# Designing a minibinder against CheD

The target is a probable chemoreceptor glutamine deamidase, CheD, from Litorilituus, or possibly one domain of it: MSKNILAKTHSSTILLSPGEVIFSDKALQVKTILGSCVAITIWHPNKFGGLCHFLIANKHKTTDTKTTNYRYGEDALHFLYMKMSDHAPVHEYELRLFGGANMYASNTSPTVGENNVAYAKHWAKQHNLNFTQQDILGKQSRSLFFDLSTGNVCLQQYQQGHHHDH

The starting binder is an 89-residue helical miniprotein: ENLLDIYSRELDEIRDAKKRGDFPSFKRRMVDLLKAIKSRLKKEGGLTPQIEQIIDDLISAVEKSKDPRKAPILYNQLADIILFIINQQ

Predicted starting complex, target first:
């Protein structure tokens, strides 16, 4: 057992829950699971970046709080934009978009997933940003693994506990 | 007012239990919230057979779970159920 290389098992893995955000220059791996929610990864070649996982695009009009809530896309994407602009010119970042599945075969149009994806694309367009990769919509959840040290994103689709034909 | 606003505190408490590794508290809080949502929909209308089945399936999955490593998956399923309900209204 002479090959205990600490670095290969040392990488911190952060489990990012729905409604959370992260921005870091650490050698981190971030894992998140996406159903109807969307995730946006941002990465800079100088090896820093971040990720948001938001549930729904806009706050409800009866929400009276001035409190930031990253469950809402408007707050989560504002966080990402501010972090990008504070650390480098925003056009230097690589952006990717994931999620927005139609869980439970909803017939409502648009679905929550469609609304979330549309909101993220609109946000990017408003800021003259483009997603270099998209893996969106569909009917299956996704596991997303994002390595901040390399900018690599891995996806795995899977069934959440049972098999259904949809 | 949508379910995310109504149950914001309960959602935070479930997430916090998950993060601190308190699996018994996580499970109890998950089941309590799912039952509260079902009860609310029963009173207000909107508890369709589909929504009731989806809620009951997650309650069962939470109650049967013995592996704390499943908490992220279960919490994500809770988020998806809430979003599905909001979308149906």
């Amino acid at each position: 057992m002479s090959k205990n290389i600490l670095a290969k098992t040392h990488s911190s893995t952060i489990l990012l829950s729905p409604g959370e955000v992260i921005f870091s220059d650490k050698a981190l791996q971030v894992k998140t699971i996406l159903g109807s929610c969307v995730a946006i990864t941002i990465w800079h070649p100088n090896k820093f970046g971040g990720l948001c996982h938001f549930l729904i695009a806009n706050k409800h009009k009866t929400t009276d709080t001035k409190t930031t809530n990253y469950r809402y896309g408007e707050d989560a994407l504002h966080f990402l934009y501010m972090k990008m602009s504070d650390h480098a010119p925003v056009h230097e970042y690589e952006l990717r978009l994931f999620g927005g599945a139609n869980m439970y075969a909803s017939n409502t149009s648009p679905t929550v997933g469609e609304n979330n994806v549309a909101y993220a694309k609109h946000w990017a367009k408003q800021h003259n940003l483009n997603f270099t990769q998209q893996d969106i919509l569909g009917k299956q959840s996704r596991s997303l693994f994002f390595d901040l040290s390399t900018g690599n994103v891995c996806l795995q689709q899977y069934q959440q506990g049972h098999h259904h034909d949809h | 007012e949508n379910l995310l606003d109504i149950y914001s505190r309960e959602l935070d408490e479930i997430r916090d239990a998950k993060k601190r590794g308190d699996f018994p508290s996580f499970k109890r809080r998950m089941v309590d919230l799912l039952k509260a949502i079902k009860s609310r929909l029963k009173k207000e209308g909107g508890l369709t057979p589909q929504i009731e089945q989806i809620i009951d399936d997650l309650i069962s999955a939470v109650e049967k779970s013995k592996d704390p490593r499943k908490a992220p998956i279960l919490y994500n399923q809770l988020a998806d159920i809430i979003l599905f309900i909001i979308n149906q209204q």

The site is built largely from target loops. At the start, the binder's first helix faces target S17, E20, T63, R71 and Y72. Its fourth helix runs past target P18, I33, S36, L55 and the stretch from M103 to V112, while its third reaches target Y104.

All structures and binding effects here are computed, and none is measured. Each step mutates the incumbent, meaning the best binder so far, and is judged against it.

1. Does L4→H/Y75→W improve recognition of the target? Prediction: no, recognition worsens. Binder L4 originally rests against target L55 and I56, and binder Y75 against target S17 and P18. The mutant docks differently, with both new side chains only grazing target Y104, and H4 also brushing target Q160. Polar histidine may suit a leucine's hydrophobic niche poorly, but this pair cannot assign the blame. Both mutations are dropped.

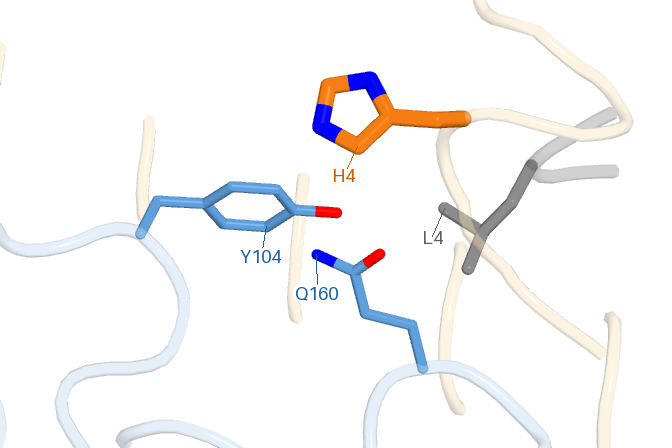
L4→H near target Y104 and Q160, with the old binder overlaid on the new pose, the old side chain in gray, the new one in orange and target residues in blue. Each close-up shows one of several predicted models, with close polar atoms joined by dashes; the discussion ignores those that don't recur across predictions.

2. Should P72→W/L83→W be considered a downgrade? Prediction: yes, a large one. Binder P72 scarcely reaches target L15 and I33, while binder L83 nestles against target L55 and V112. The binder now settles in another orientation, with W72 on target T108 and W83 on target M103. One or both bulky indole rings may be hard to fit into the original arrangement. The starting design stays.

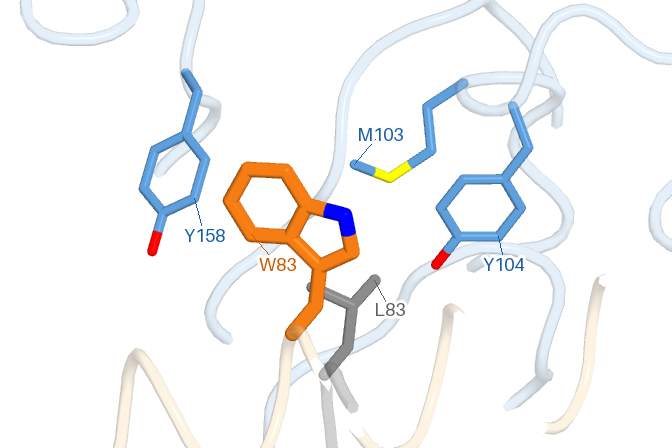
L83→W with target M103, Y104 and Y158, the old binder overlaid on the new pose.

3. Which way does Y75→W alone shift affinity? Prediction: downward. The tryptophan keeps the tyrosine's contacts with target S17 and P18 and even adds a hydrogen bond to the P18 backbone. Elsewhere, the first helix trades contacts: binder D5 loses its hydrogen bond to target T63, and binder R15 leaves target S17. The larger ring may gain locally at the expense of that helix's fit. Tyrosine is retained.

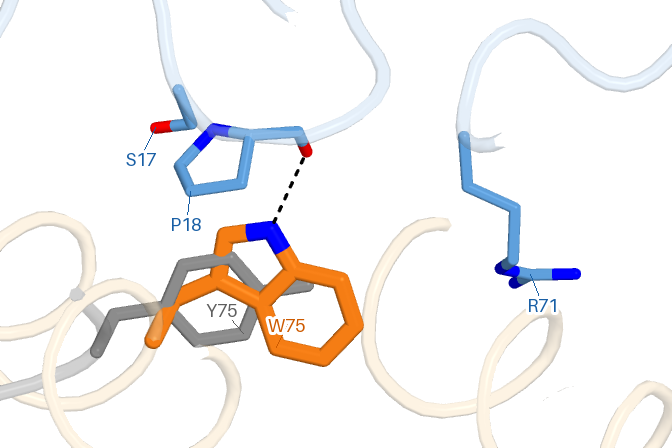
Y75→W beside target S17, P18 and R71.

4. Does N2→G improve recognition? Prediction: no, it worsens. Binder N2, in the loop before the first helix, leans on target H60. Glycine makes no lasting contact, and the binder docks another way. Removing the side chain and loosening the backbone could both unsettle this end of the interface, so N2 stays.

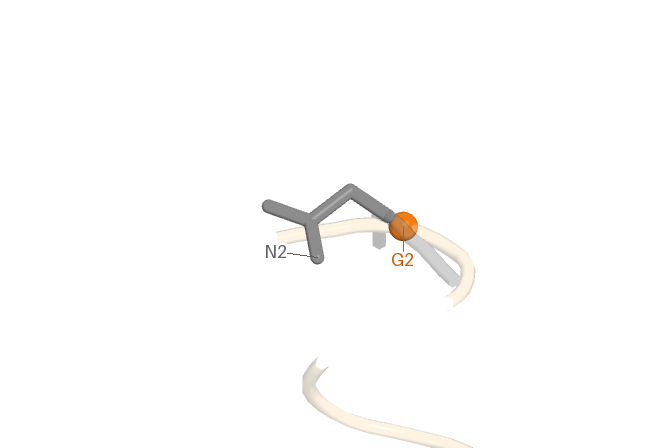
N2→G with the old binder overlaid on the new pose and no target residue near enough to draw.

5. Is the N76→Q variant a step down from the incumbent? Prediction: no, an upgrade. On the fourth helix, binder N76 touches target I33. Glutamine keeps that contact, adds target L34 and hydrogen-bonds to target H53. The extra methylene probably lets the same amide group reach a partner that asparagine cannot. Binder I73 also settles against target I33 and binder L83 against target I56, although binder Q88 loses its bond to target S106. N76→Q is carried forward.

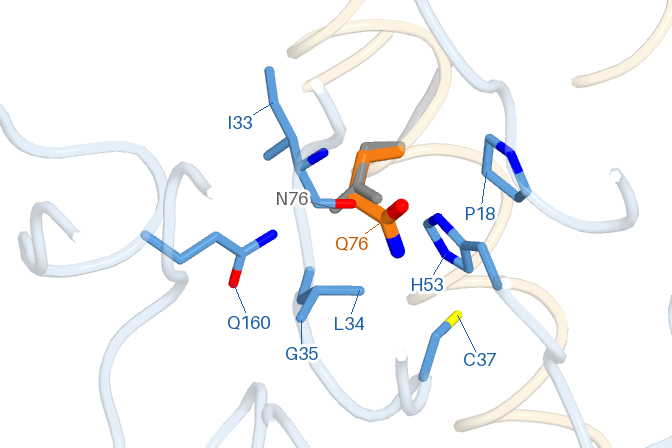
N76→Q among target residues including I33, L34 and H53.

6. In which direction does S8→E move affinity? Prediction: sharply downward. Binder S8, on the first helix, hydrogen-bonds to target R71. Glutamate might seem a natural partner for arginine, but it bonds to target N69 instead, and the binder shifts. The longer side chain may be awkward here, at least in this sequence. The mutation is discarded.

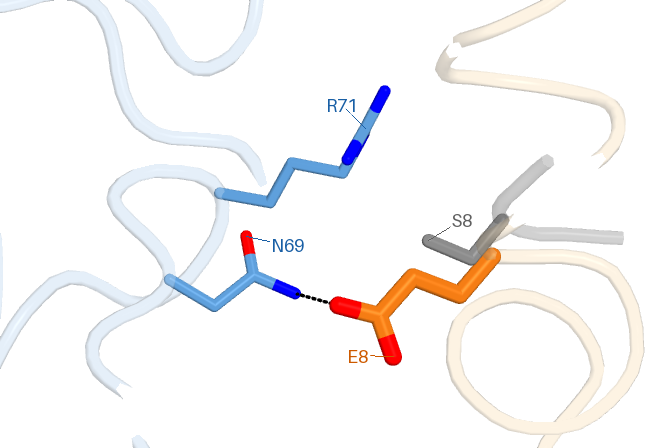
S8→E next to target N69 and R71.

7. Does N2→W/L4→I give better recognition? Prediction: no, much worse. In the incumbent, binder N2 touches target H60 and hydrogen-bonds to target Y72, while binder L4 lies against target L55. The mutant binds in a different arrangement, where neither replacement holds a contact. Tryptophan lacks the small amide and isoleucine branches closer to the backbone, so either could be responsible. Neither is kept.

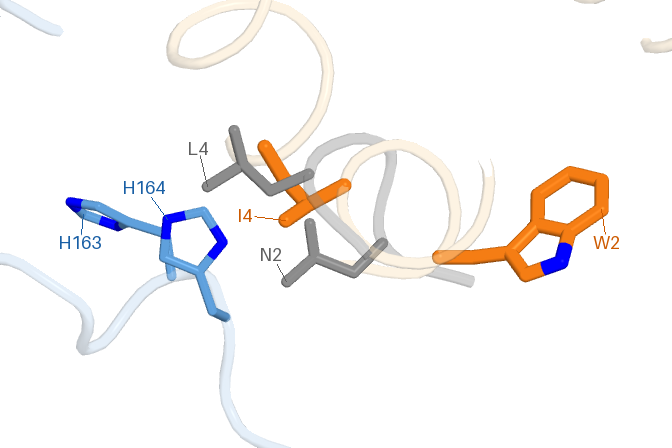
N2→W/L4→I with target H163 and H164, the old binder overlaid on the new pose.

8. Would R15→Y/I73→L count as a downgrade? Prediction: no, essentially a lateral move. Binder R15 forms a salt bridge with target E20 but also sits near the like charge of target R71. Tyrosine still touches target S17 and E20 and substitutes a hydrogen bond for the bridge, so lost attraction and relieved repulsion may cancel. Binder L73 keeps target I33 and adds target Y158, while binder Q76 slips off target L34. The incumbent stands.

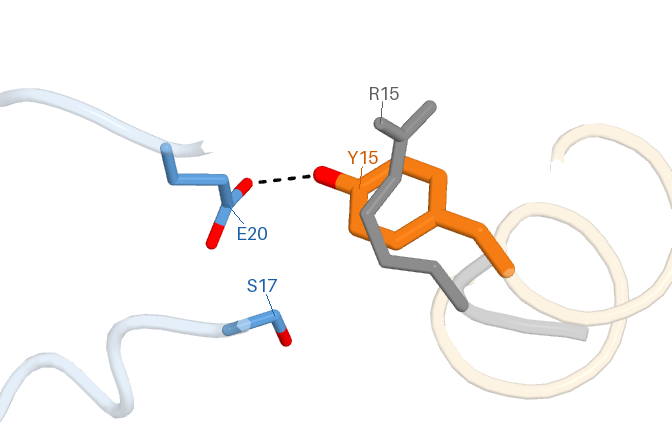
R15→Y facing target S17 and E20.

9. How does Q88→E shift affinity? Prediction: in neither direction. Binder Q88, at the end of the fourth helix, only skims target S106 and T108. Glutamate hydrogen-bonds to both, as suits a carboxylate facing hydroxyl groups. Such bonds at the rim may do little more than replace bonds to water. Q88 remains.

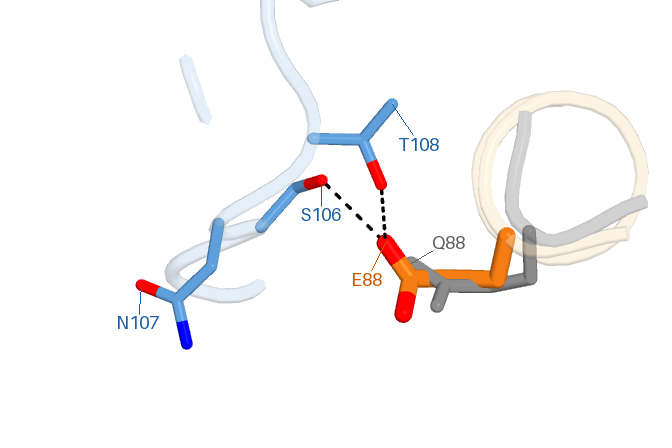
Q88→E alongside target S106, N107 and T108.

10. Does Q88→S improve recognition? Prediction: no, it worsens greatly. The binder adopts another orientation, and position 88 leaves target S106 and T108 for target L15. Since glutamate is tolerated, side-chain length may matter here, but the glutamine's faint contacts do not explain so large a loss. Serine is rejected.

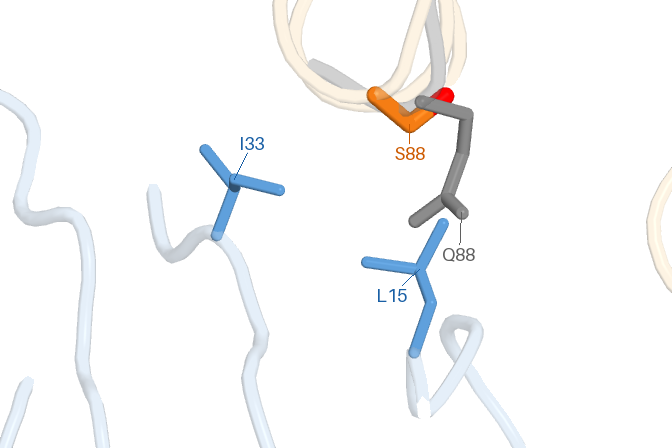
Q88→S with target L15 and I33, the old binder overlaid on the new pose.

11. Should we regard S8→E/Q77→Y as a downgrade? Prediction: no, it is about level. Binder E8 gives up the serine's bond to target R71 and just brushes that residue and target N69. Binder Y77, like the glutamine before it, hardly meets target Y104. S8→E alone is very costly in step 6, so Y77 appears to offset it, though the contacts do not show how. The pair is not adopted.

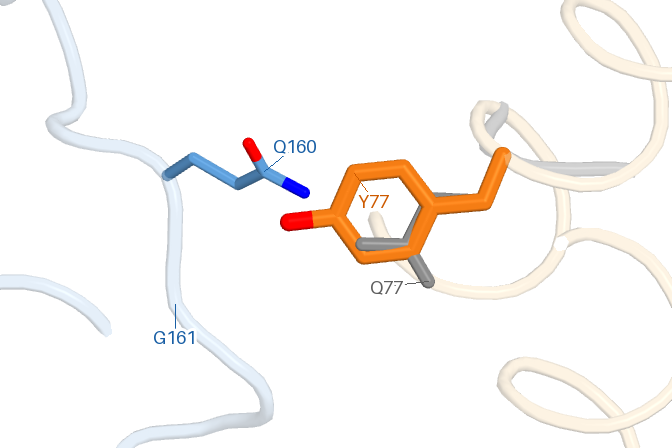
Q77→Y near target Q160 and G161.

12. Which way does I73→H/N87→E push affinity? Prediction: upward. Binder H73 touches target I33, as the isoleucine does. Binder E87 keeps the asparagine's hydrogen bond to target S106 and its contacts with target T108 and V112, then adds target T111 and a hydrogen bond to the V112 backbone. Longer reach into this loop is a plausible reason, but the pair shares the credit. Binder Q50 also regains a bond to the target Y104 backbone. Both mutations join Q76 in the incumbent.

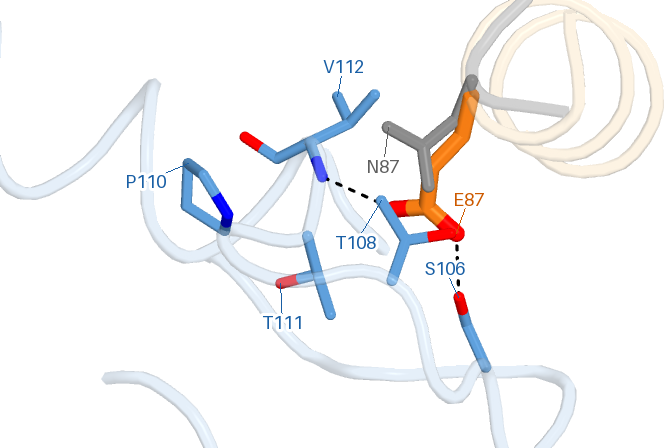
N87→E against the target stretch containing S106, T108, T111 and V112.

13. Does L83→A improve recognition? Prediction: no; recognition is essentially unaffected. Binder L83 sits against target L55, I56 and V112. Alanine retains I56 and V112, and neighboring binder A79 picks up target L55, although binder L4 loses it and binder S8 loses its bond to target R71. The helix apparently lies close enough for a methyl group to serve. Leucine stays.

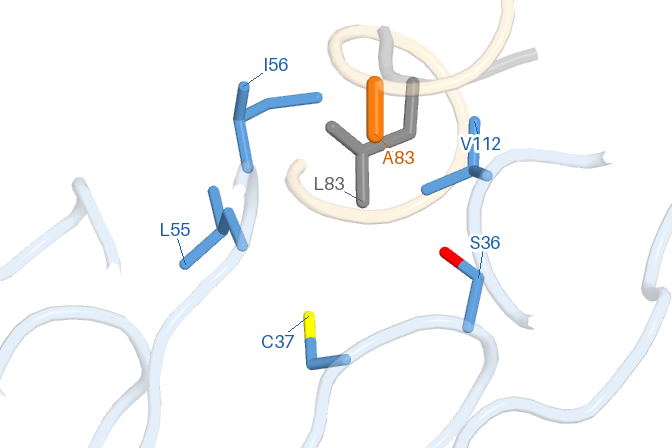
L83→A surrounded by target S36, C37, L55, I56 and V112.

14. Is A61→S a downgrade? Prediction: no, a sideways move. Binder A61, on the third helix, has only a glancing contact with target H163, and serine has no persistent partner. A small change this peripheral probably has little to disturb. The incumbent is unchanged.

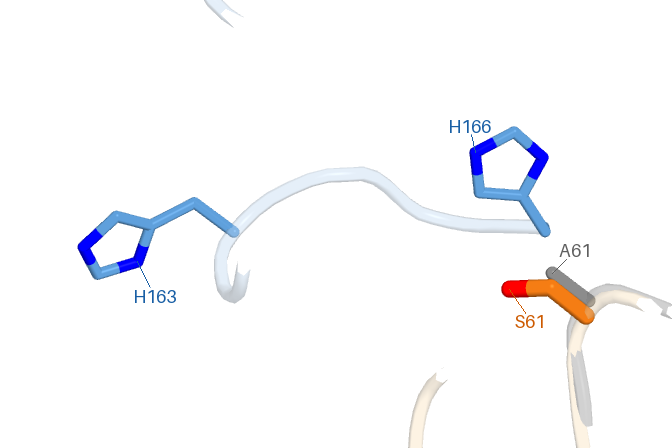
A61→S with target H163 and H166.

15. Where does S65→R/L83→Y send affinity? Prediction: steeply down. Binder position 65 lies in a loop and stays clear of the target with either residue. Binder Y83 still meets target I56 and V112 but loses L55, while binder D80 leaves target M103 and binder S8 loses its bond to target R71. Crowding by the ring would fit the results with tryptophan and alanine, though neither aromatic is tested alone. Both mutations are dropped.

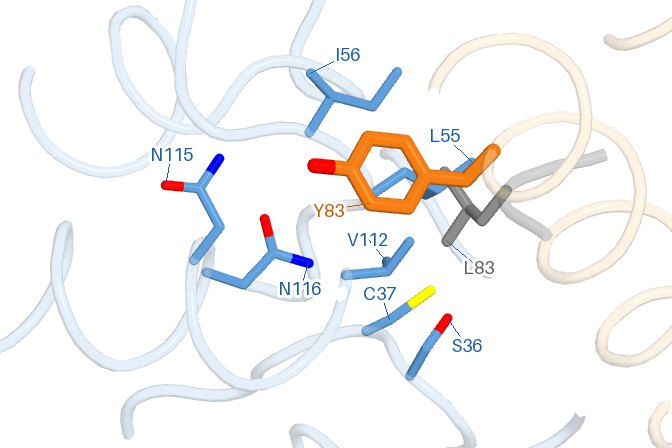
L83→Y among target residues including L55, I56 and V112.

16. Does L11→S/A79→V strengthen recognition? Prediction: no, it stays about the same. Binder L11 lies against target R71, which serine scarcely reaches, and binder S8 also loses its bond to that arginine. Binder V79 keeps the alanine's contact with target P18 and adds target L55, while binder D80 gains a hydrogen bond to target S36. Better hydrophobic filling on one helix may balance looser contact on the other. Neither change is kept.

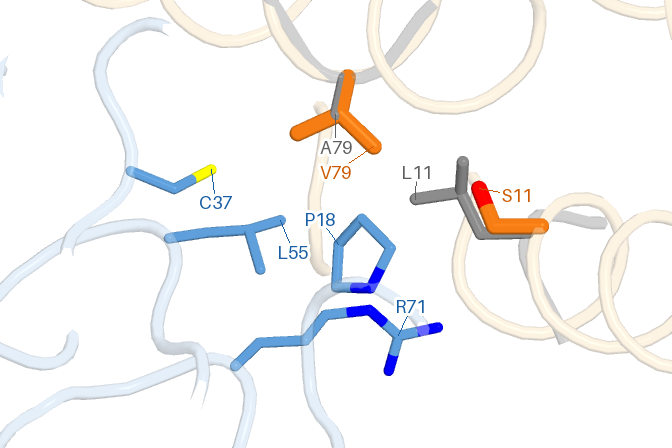
L11→S/A79→V with target P18, C37, L55 and R71.

17. Does E87→Q amount to a downgrade? Prediction: no, the two are roughly equal. Glutamine loses the hydrogen bond to target S106 but keeps target T108, T111 and V112, including the V112 backbone bond. This suggests that reach and hydrogen bonding matter more at binder position 87 than negative charge. E87 remains.

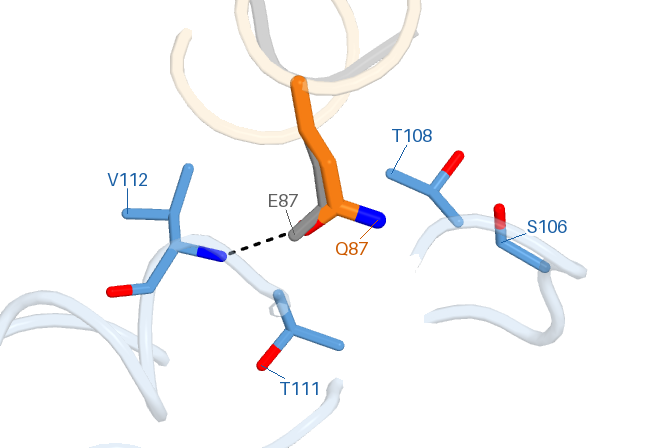
E87→Q beside target S106, T108, T111 and V112.

18. In which direction does L58→Q move affinity? Prediction: neither, to any clear degree. Binder position 58, on the third helix, makes no sustained target contact as leucine or as glutamine, which probably explains the indifference. The incumbent holds.

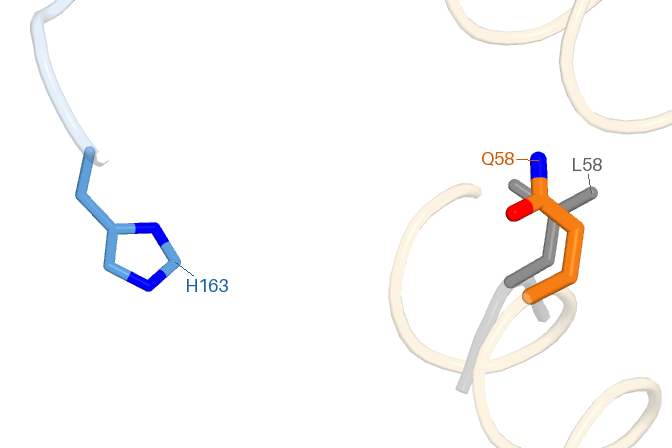
L58→Q with target H163.

The best design overall comes from step 12 and carries I73→H/N76→Q/N87→E. It is predicted to bind far better than the starting design, and its interface is modelled with confidence.

The final sequence is: ENLLDIYSRELDEIRDAKKRGDFPSFKRRMVDLLKAIKSRLKKEGGLTPQIEQIIDDLISAVEKSKDPRKAPHLYQQLADIILFIIEQQ

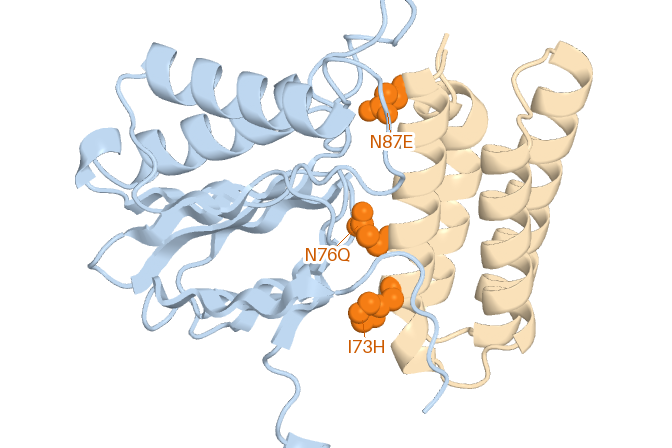
The final complex, with the target in pale blue, the binder in pale orange and the side chains that differ from the start as orange spheres.

What does CheD want from a binder? On the fourth helix, the predictions favor polar side chains long enough to reach their partners. The clearest case is binder Q76, which lies against target I33 and L34 and bonds to H53. Glutamate or glutamine suits binder position 87, reaching the backbone of target V112, and the same two suit position 88. Binder H73 is compatible with target I33, though its own contribution is unresolved.

Between these positions, the predictions favor modest hydrophobic groups: leucine or alanine at binder 83 against target I56 and V112, and alanine or perhaps valine at binder 79 against target P18. Tyrosine is preferred to tryptophan at binder 75. Binder D80 bonds to the target S36 backbone, and binder I54, I81 and F84 gather around target Y104, but these positions are untested.

At the binder's N-terminal end and along its first helix, the predictions favor keeping N2, L4 against target L55 and I56, and S8 by target R71. Salt bridges from binder D12 to target R71 and from binder R15 and K19 to target E20 complete this side, although the R15 bridge appears replaceable.

The predictions argue against glycine at binder 2, serine at 88 and glutamate alone at 8 and, less certainly, against aromatic rings at 83. Changes at the peripheral binder positions 58 and 61 offer no computed gain, and an added hydrogen bond is no guarantee of one.